# Side-chain chemistry at a nanobody interface with a YlxR family protein

The target, a YlxR family protein from Actinomycetes, presented a chemically mixed site: a helical face where acidic and aliphatic side chains lay close together, bordered by strands and by loops carrying prolines and arginines. A nanobody had to cover the nonpolar surface while accommodating charges of both signs. All structures and binding effects described here were computed, and none was measured.

Target sequence: MPGHRDQQTDATDGAGPIRTCVGCRRRDSDSRLLRIVHDPGSAALVPDPRRRAHGRGAWVHRDERCITTALDRRALTRSLRIAGAVSQDAVAEVLGALRLERENKERTSNDEHTVKLER

Starting nanobody: EVQLVESGGGLVQTGDSLRLSCAASGSGHPILIMAWFRQAPGKQRELVARVFSRGSANYADFAKVRFTISRDTAKQTVYLQMSSLRPEDTAVYYCAVTTIYGTYWGQGTQVTVSS

Computed backbone of the complex, before any changes:
């Protein structure tokens, strides 16, 4: 019997499902990944950050490199088994949002410093 | 934490128009999607429409002809123009915004359409 696993806490140790990032192909908790789903009504990929949408999902880190790789290699459409044309514009906006967040952190720190100096 | 303030609900008659507004504030993250959902008594909350930051929009089938969603990015505000209202449009209408980390909901505004 392989007694290296704590049988009492298997359901509580993992904190939820493990998925593979389609960008970097590493496994991670679904809480650290962004779920992407296909909306056939608009022929678009859309973010599903609360993991509530029905159907097949693809998973990617909230990381600029992972998103870029997933877009460049069409990994999302492949993972979602989409045969036809689909817009990835909403996913490209995720990349833009991540870049803007990085820039805002720098700007916010600079603005706080500037405000204190003027006082 | 994102705060959402809906306004524009009320009591109207069949055939009337109504414009809902929702202003978002306090988001520490860029807003990707702004949306309207509705929930009638005894029913599950359902999508009415969503609009992405680049301006494209999705509509539920019941809304495609009669409702228009739009957003003002400078004001972080989403609107729902509702026309030709019917009693079955009676519901609490909820504003929702989506960032890369979550979906956040307003308190809801009541729309009641009388015969």
């Amino acid at each position: 019997m392989p007694g290296h696993r704590d049988q009492q806490t298997d359901a509580t140790d993992g904190a939820g499902p493990i998925r593979t990032c389609v960008g970097c192909r590493r496994r991670d908790s679904d809480s650290r990944l962004l779920r992407i789903v296909h909306d056939p009504g608009s022929a678009a990929l859309v973010p599903d950050p609360r993991r509530r949408a029905h159907g097949r999902g693809a998973w990617v880190h909230r990381d600029e490199r992972c998103i870029t790789t997933a877009l460049d290699r069409r990994a999302l459409t492949r993972s979602l088994r989409i045969a036809g044309a689909v817009s990835q514009d909403a996913v490209a906006e995720v990349l833009g949002a991540l870049r803007l967040e990085r820039e805002n952190k720098e700007r916010t720190s600079n603005d706080e410093h500037t405000v204190k100096l003027e006082r | 934490e994102v705060q959402l303030v809906e306004s524009g609900g009320g009591l109207v008659q069949t055939g009337d128009s109504l414009r809902l507004s929702c202003a978002a504030s306090g988001s520490g993250h860029p807003i990707l999607i702004m949306a309207w959902f509705r929930q009638a008594p005894g029913k599950q909350r359902e999508l009415v429409a969503r609009v992405f930051s680049r301006g494209s929009a999705n509509y539920a089938d019941f809304a495609k002809v009669r409702f228009t969603i739009s957003r003002d990015t400078a004001k972080q505000t989403v609107y729902l123009q509702m026309s030709s209202l019917r009693p079955e449009d009676t519901a609490v209408y909820y504003c929702a915004v989506t960032t890369i980390y979550g979906t956040y909901w307003g308190q809801g505004t009541q729309v009641t359409v009388s015969s």

Residues were numbered sequentially along each chain, not by an antibody scheme. Each mutant was built on and compared with the best design up to that point, called the reference. All mutations were in the nanobody.

## CDR2 and CDR3 contacts

The S53R mutation replaced a CDR2 serine that hydrogen-bonded to target E93. Predicted affinity for the target improved. R53 packed against E93 and formed a salt bridge with it, while nanobody F52 and S56 gained contacts with target D89. A long, positive side chain probably suited this acidic stretch of helix, and the mutant became the reference.

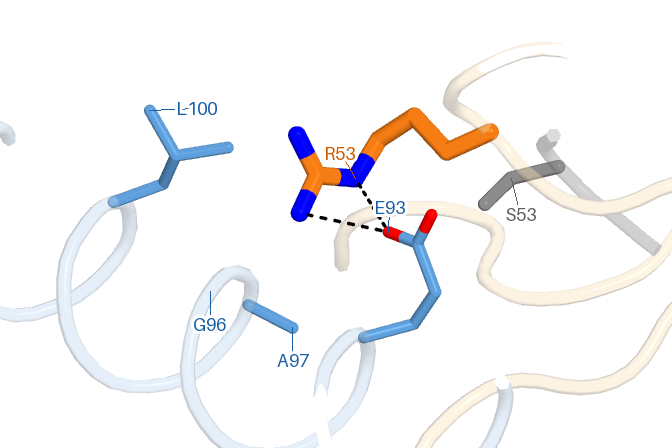
S53R near target E93, G96, A97 and L100, with the old side chain in gray, the new one in orange and target residues in blue. The close-ups each come from a single predicted structure, whose polar contacts are dashed; the text counts only contacts that most of the models share.

I100V shortened a CDR3 residue that lay against target R62, V94 and L98 and made a backbone hydrogen bond to R62. Relative to the reference, it made the nanobody a far poorer predicted binder. No reliable binding mode emerged. Valine is only one carbon smaller, which suggested that this nonpolar patch needed the full reach of isoleucine.

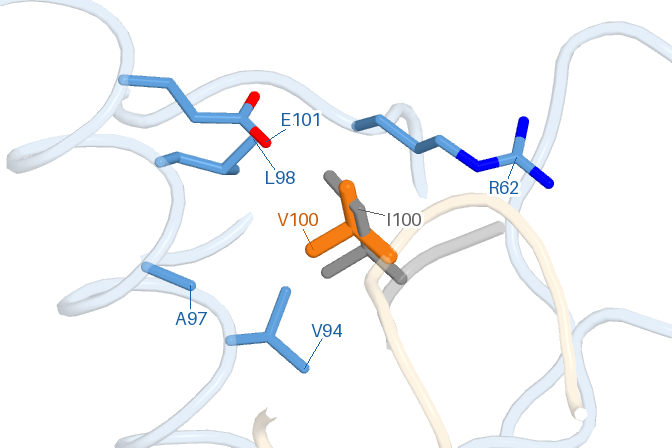
I100V with target R62, V94, A97, L98 and E101.

T99D and Y104R together changed two CDR3 residues that only grazed target P49 and R50, respectively. With both in place, predicted binding was much weaker than for the reference, and the model could not place the nanobody with confidence. The new charges may have disturbed the loop, but their effects could not be separated.

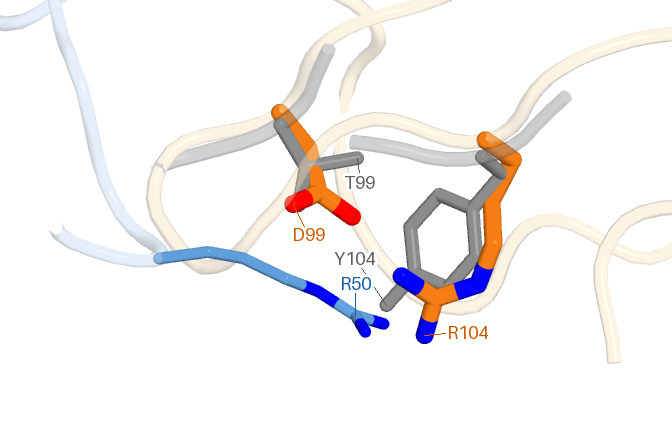
T99D and Y104R with target R50.

The next mutant combined R50Q and Y59R in CDR2. Nanobody R50 had formed a salt bridge with target D39, hydrogen-bonded to S42 and rested on V46, whereas Y59 had only brushed target G41 and S42. The computed affinity trailed that of the reference, and the pose was uncertain. Loss of the salt bridge was a plausible cause, although neither mutation was tested alone.

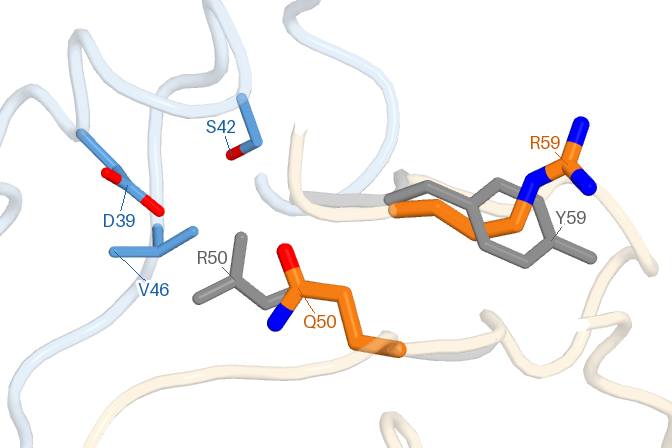
R50Q and Y59R, with the mutant laid onto the earlier pose, beside target D39, S42 and V46.

## CDR1 and the base of CDR3

I33L altered a CDR1 residue that sat against target P47. Predicted affinity worsened. The nanobody adopted a different pose, with L33 against target A97. Because the two side chains are isomers, the β-branched shape of isoleucine probably mattered more than its hydrophobicity alone.

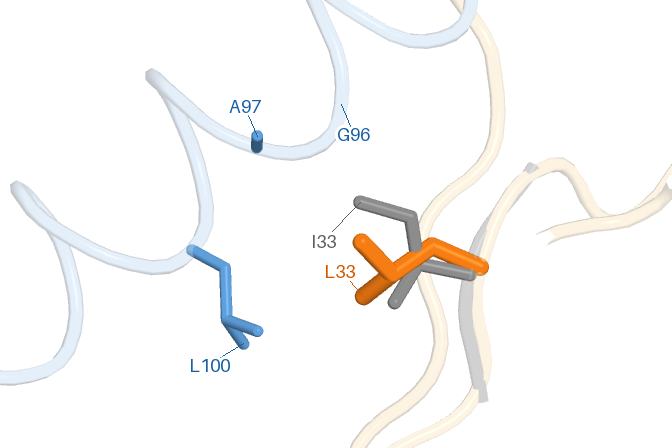
I33L, with the earlier nanobody laid onto the new pose, beside target G96, A97 and L100.

L32F and Y104S were introduced together. L32 had packed against target E93 and V94, and Y104 lay at the fringe of target R50. Relative to the reference, the pair made the nanobody a much poorer predicted binder, with no dependable pose. Phenylalanine may have crowded the helix, or serine may have left CDR3 unsupported.

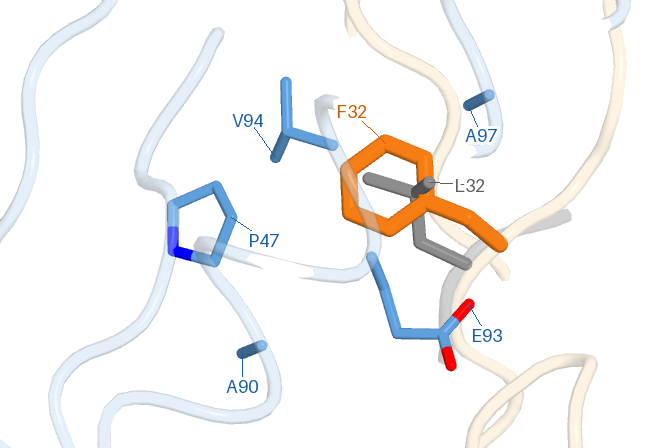
L32F with target P47, A90, E93, V94 and A97.

Y104L changed that same peripheral tyrosine on its own. With it in place, modelled binding was weaker than for the reference. L104 made no lasting target contact. Nanobody T103 gained a backbone hydrogen bond to target R50, but nanobody R50 lost its packing on target V46, and S56 its hydrogen bond to target D89. These distant changes suggested that the tyrosine helped position the binding loops.

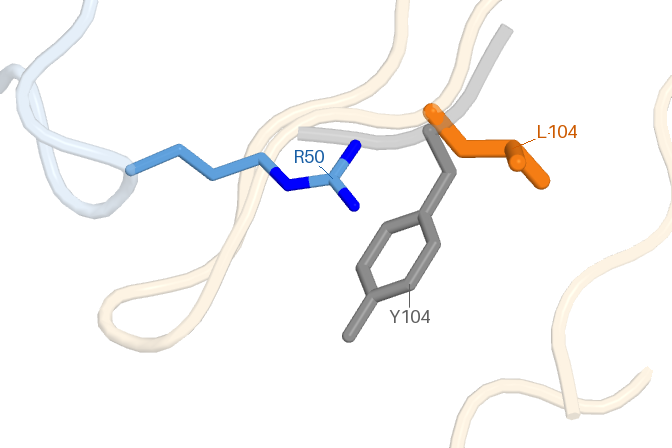
Y104L with target R50.

## CDR2 beside target E93

R54N replaced an arginine that lay against target E93 and hydrogen-bonded to it through the backbone. The predicted affinity fell far short of the reference's, and no convincing pose was found. Asparagine could in principle have kept the backbone bond, so the lost length or positive charge was the likelier cause.

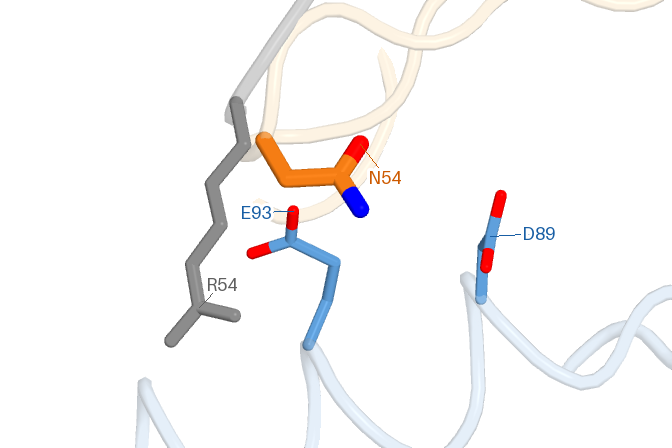
R54N, with the mutant laid onto the earlier pose, beside target D89 and E93.

R53H exchanged the neighboring arginine, which packed on target E93 and formed a salt bridge with it. Computed affinity worsened. H53 made only a backbone hydrogen bond to E93. Histidine is shorter and mostly uncharged at neutral pH, and was probably a poor substitute in the ion pair.

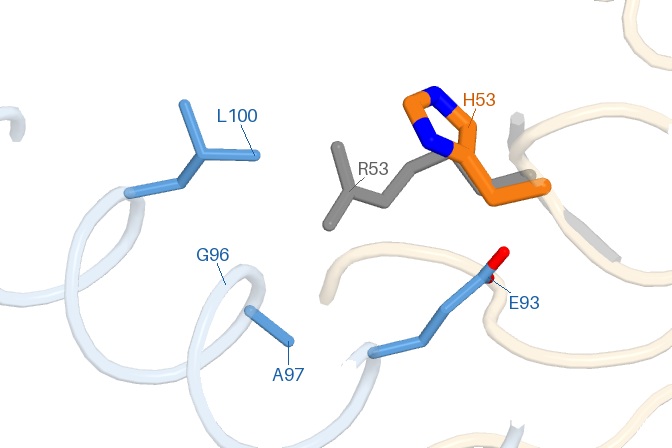
R53H with target E93, G96, A97 and L100.

R53Y put a larger aromatic ring in place of the same E93 partner. Relative to the reference, it made the nanobody a poorer predicted binder. Y53 leaned on target L100 and nanobody L32 reached target A97, but the salt bridge was gone, as was the bond from nanobody S56 to target D89. The added nonpolar contact apparently did not offset these polar losses.

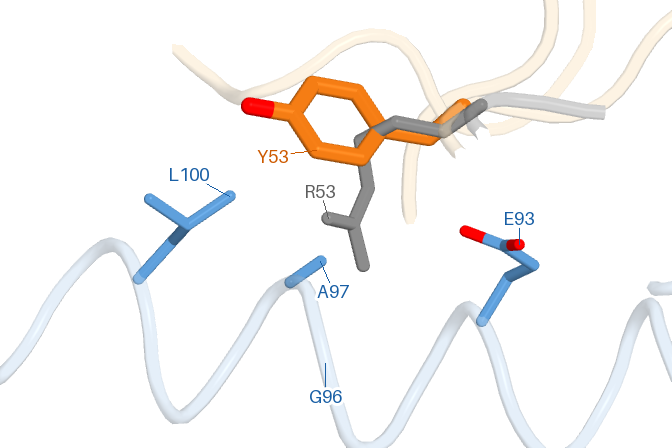
R53Y with target E93, G96, A97 and L100.

## CDR3 and the neighboring arginines

T98W enlarged a CDR3 residue that had touched only target P49. With it in place, predicted binding was stronger than for the reference. W98 spread across target V46, P47 and P49 and hydrogen-bonded to the P47 backbone, although nanobody R50 and N58 lost their packing on target V46 and S42, respectively. The indole probably fitted because it offered both a flat face for the prolines and an NH donor. This mutant became the reference.

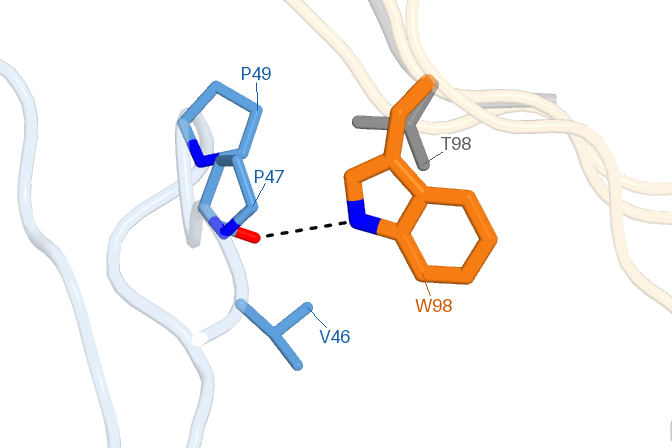
T98W with target V46, P47 and P49.

R54H removed an arginine that, in this reference, made both a salt bridge and a backbone hydrogen bond with target E93. The computed affinity trailed that of the reference by a wide margin, and the pose could not be established. As with asparagine, a shorter and largely neutral residue seemed unable to stand in for arginine.

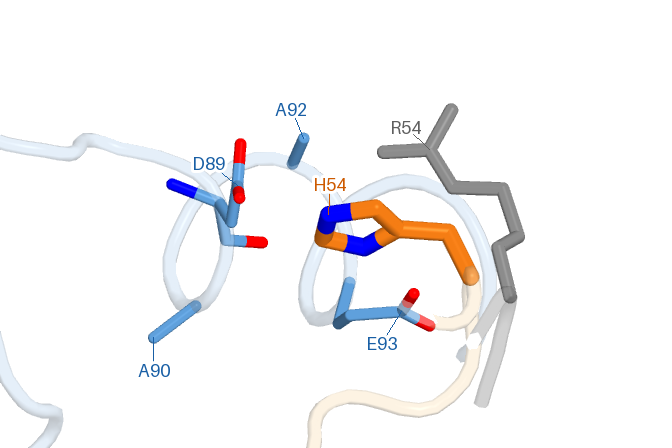
R54H, with the mutant laid onto the earlier pose, beside target D89, A90, A92 and E93.

Y104I placed a β-branched residue at the position that skimmed target R50. Predicted affinity worsened sharply, and no trustworthy pose remained. So marginal a contact did not explain the loss. Together with Y104L, the result pointed to a structural role for tyrosine, whose removal might also have accounted for the two earlier double mutants at this position.

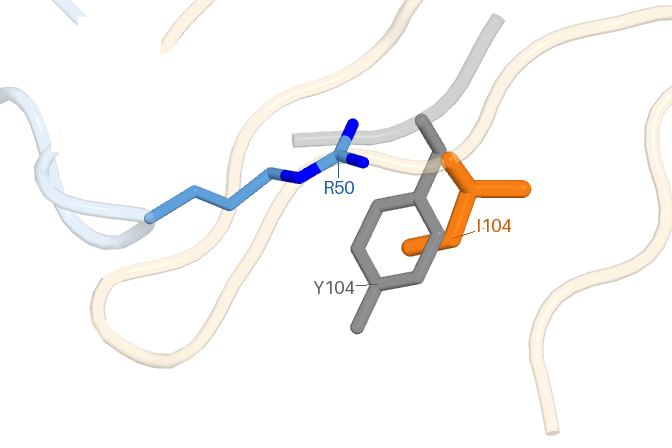
Y104I with target R50.

W98I replaced the tryptophan that covered target V46, P47 and P49 and bonded to the P47 backbone. Relative to the reference, it made the nanobody a poorer predicted binder. I98 touched only P49, as threonine had, and nanobody S56 lost its hydrogen bond to target D89. Hydrophobicity without the indole's breadth and donor appeared insufficient.

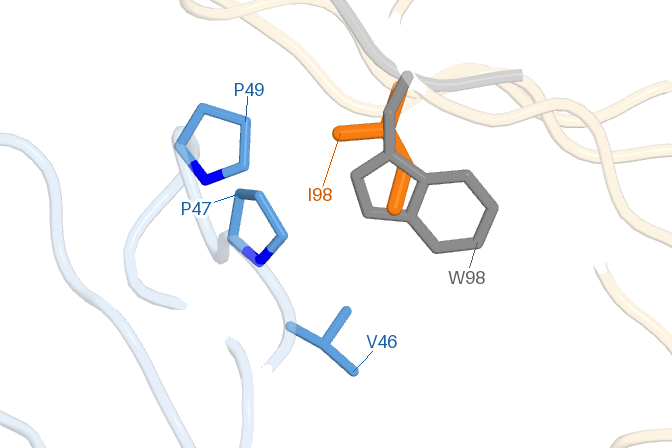
W98I with target V46, P47 and P49.

R53N and R54N together replaced the adjacent CDR2 arginines. Both had made backbone hydrogen bonds to target E93; R53 had also lain against target L100, and R54 had supplied the salt bridge to E93. With the pair in place, modelled binding was weaker than for the reference. The backbone bonds survived, N53 added a hydrogen bond and packing with E93, and nanobody H29 and N58 gained packing on target E101 and S42, respectively. Neutral contacts apparently could not replace the charge. The contacts did not explain why the loss was milder than for R54N alone, which had been tested before W98 was present.

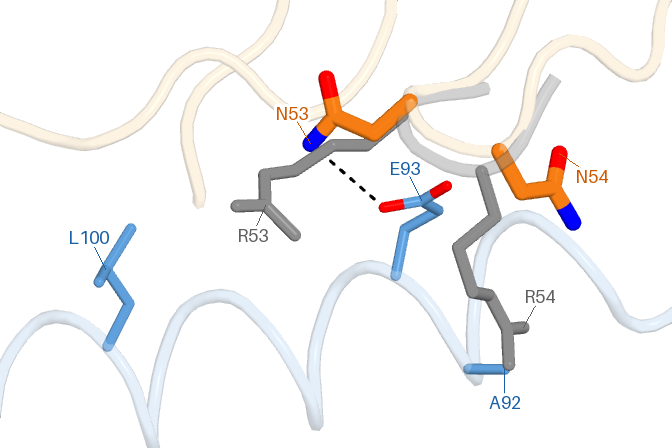
R53N and R54N with target A92, E93 and L100.

## The helical face and the rim

L32I rearranged the branching of the CDR1 residue that packed against target E93 and V94. The predicted affinity exceeded that of the reference. I32 kept only the E93 contact, so the contacts did not account for the gain; β-branching may have steadied the loop. The mutation was carried into the new reference.

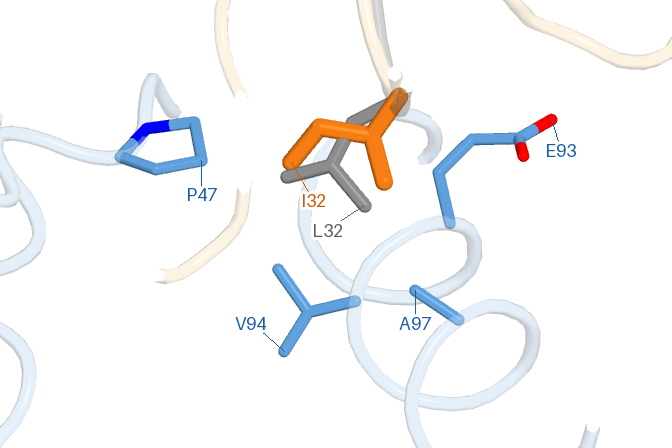
L32I with target P47, E93, V94 and A97.

F52L removed a CDR2 aromatic ring that rested on target D89, A90 and E93. Computed affinity was essentially maintained. L52 touched the same residues, and nanobody H29 gained packing on target E101. Nonpolar bulk therefore seemed sufficient at this position, but the reference kept F52.

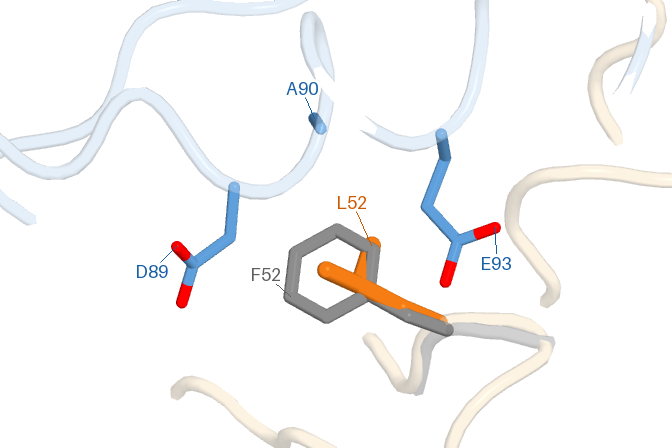
F52L with target D89, A90 and E93.

N58Q in CDR2 was paired with G102D in CDR3. N58 had made only glancing contact with target S42 and A44, as had G102 with target P49 and R50. Relative to the reference, the pair made the nanobody a better predicted binder. Q58 hydrogen-bonded to target S87, and D102 lay against target R50 and formed a salt bridge with it. The longer amide and the complementary charge could each have contributed, but neither was tested alone. Both mutations were retained.

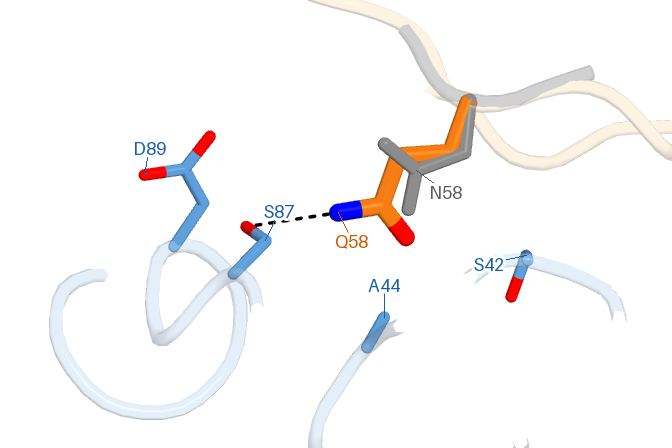
N58Q with target S42, A44, S87 and D89.

## What the predictions favored

The best design carried L32I, S53R, N58Q, T98W and G102D. It was predicted to bind far better than the starting nanobody, and its interface was modelled with confidence.

Final nanobody: EVQLVESGGGLVQTGDSLRLSCAASGSGHPIIIMAWFRQAPGKQRELVARVFRRGSAQYADFAKVRFTISRDTAKQTVYLQMSSLRPEDTAVYYCAVWTIYDTYWGQGTQVTVSS

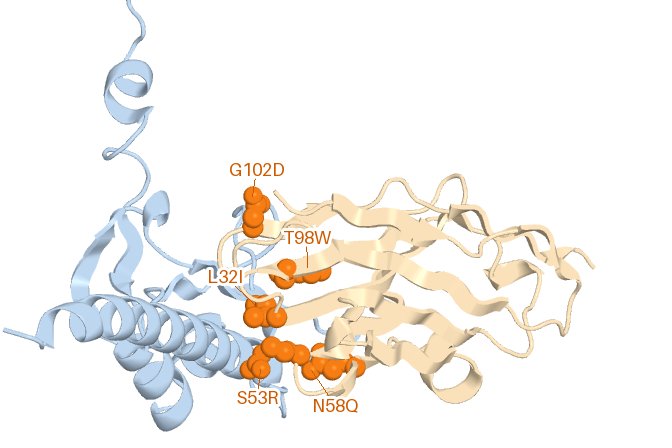
The final complex, with the target in pale blue, the nanobody in pale orange and side chains that differ from the start as orange spheres.

The predictions favored local charge matching. Target E93 was best met by arginine at nanobody positions 53 and 54, although only R53 formed the salt bridge in the final model. Nanobody R50 paired with target D39 and D102 with target R50, while Q58 reached target S87; the evidence for these three came from double mutants. In CDR1, H29 and P30 met the helix around target E101 but were never varied.

On the nonpolar surfaces, the predictions favored specific shapes: tryptophan at nanobody position 98 over target P47 and P49, and isoleucine at 100 against target V94 and L98, at 33 against target P47, and at 32 beside target E93. Position 52 accepted phenylalanine or leucine. The changes to avoid were neutralizing the CDR2 arginines, shrinking positions 98 or 100, altering the branching at 33, and replacing Y104, which appeared important despite hardly contacting the target.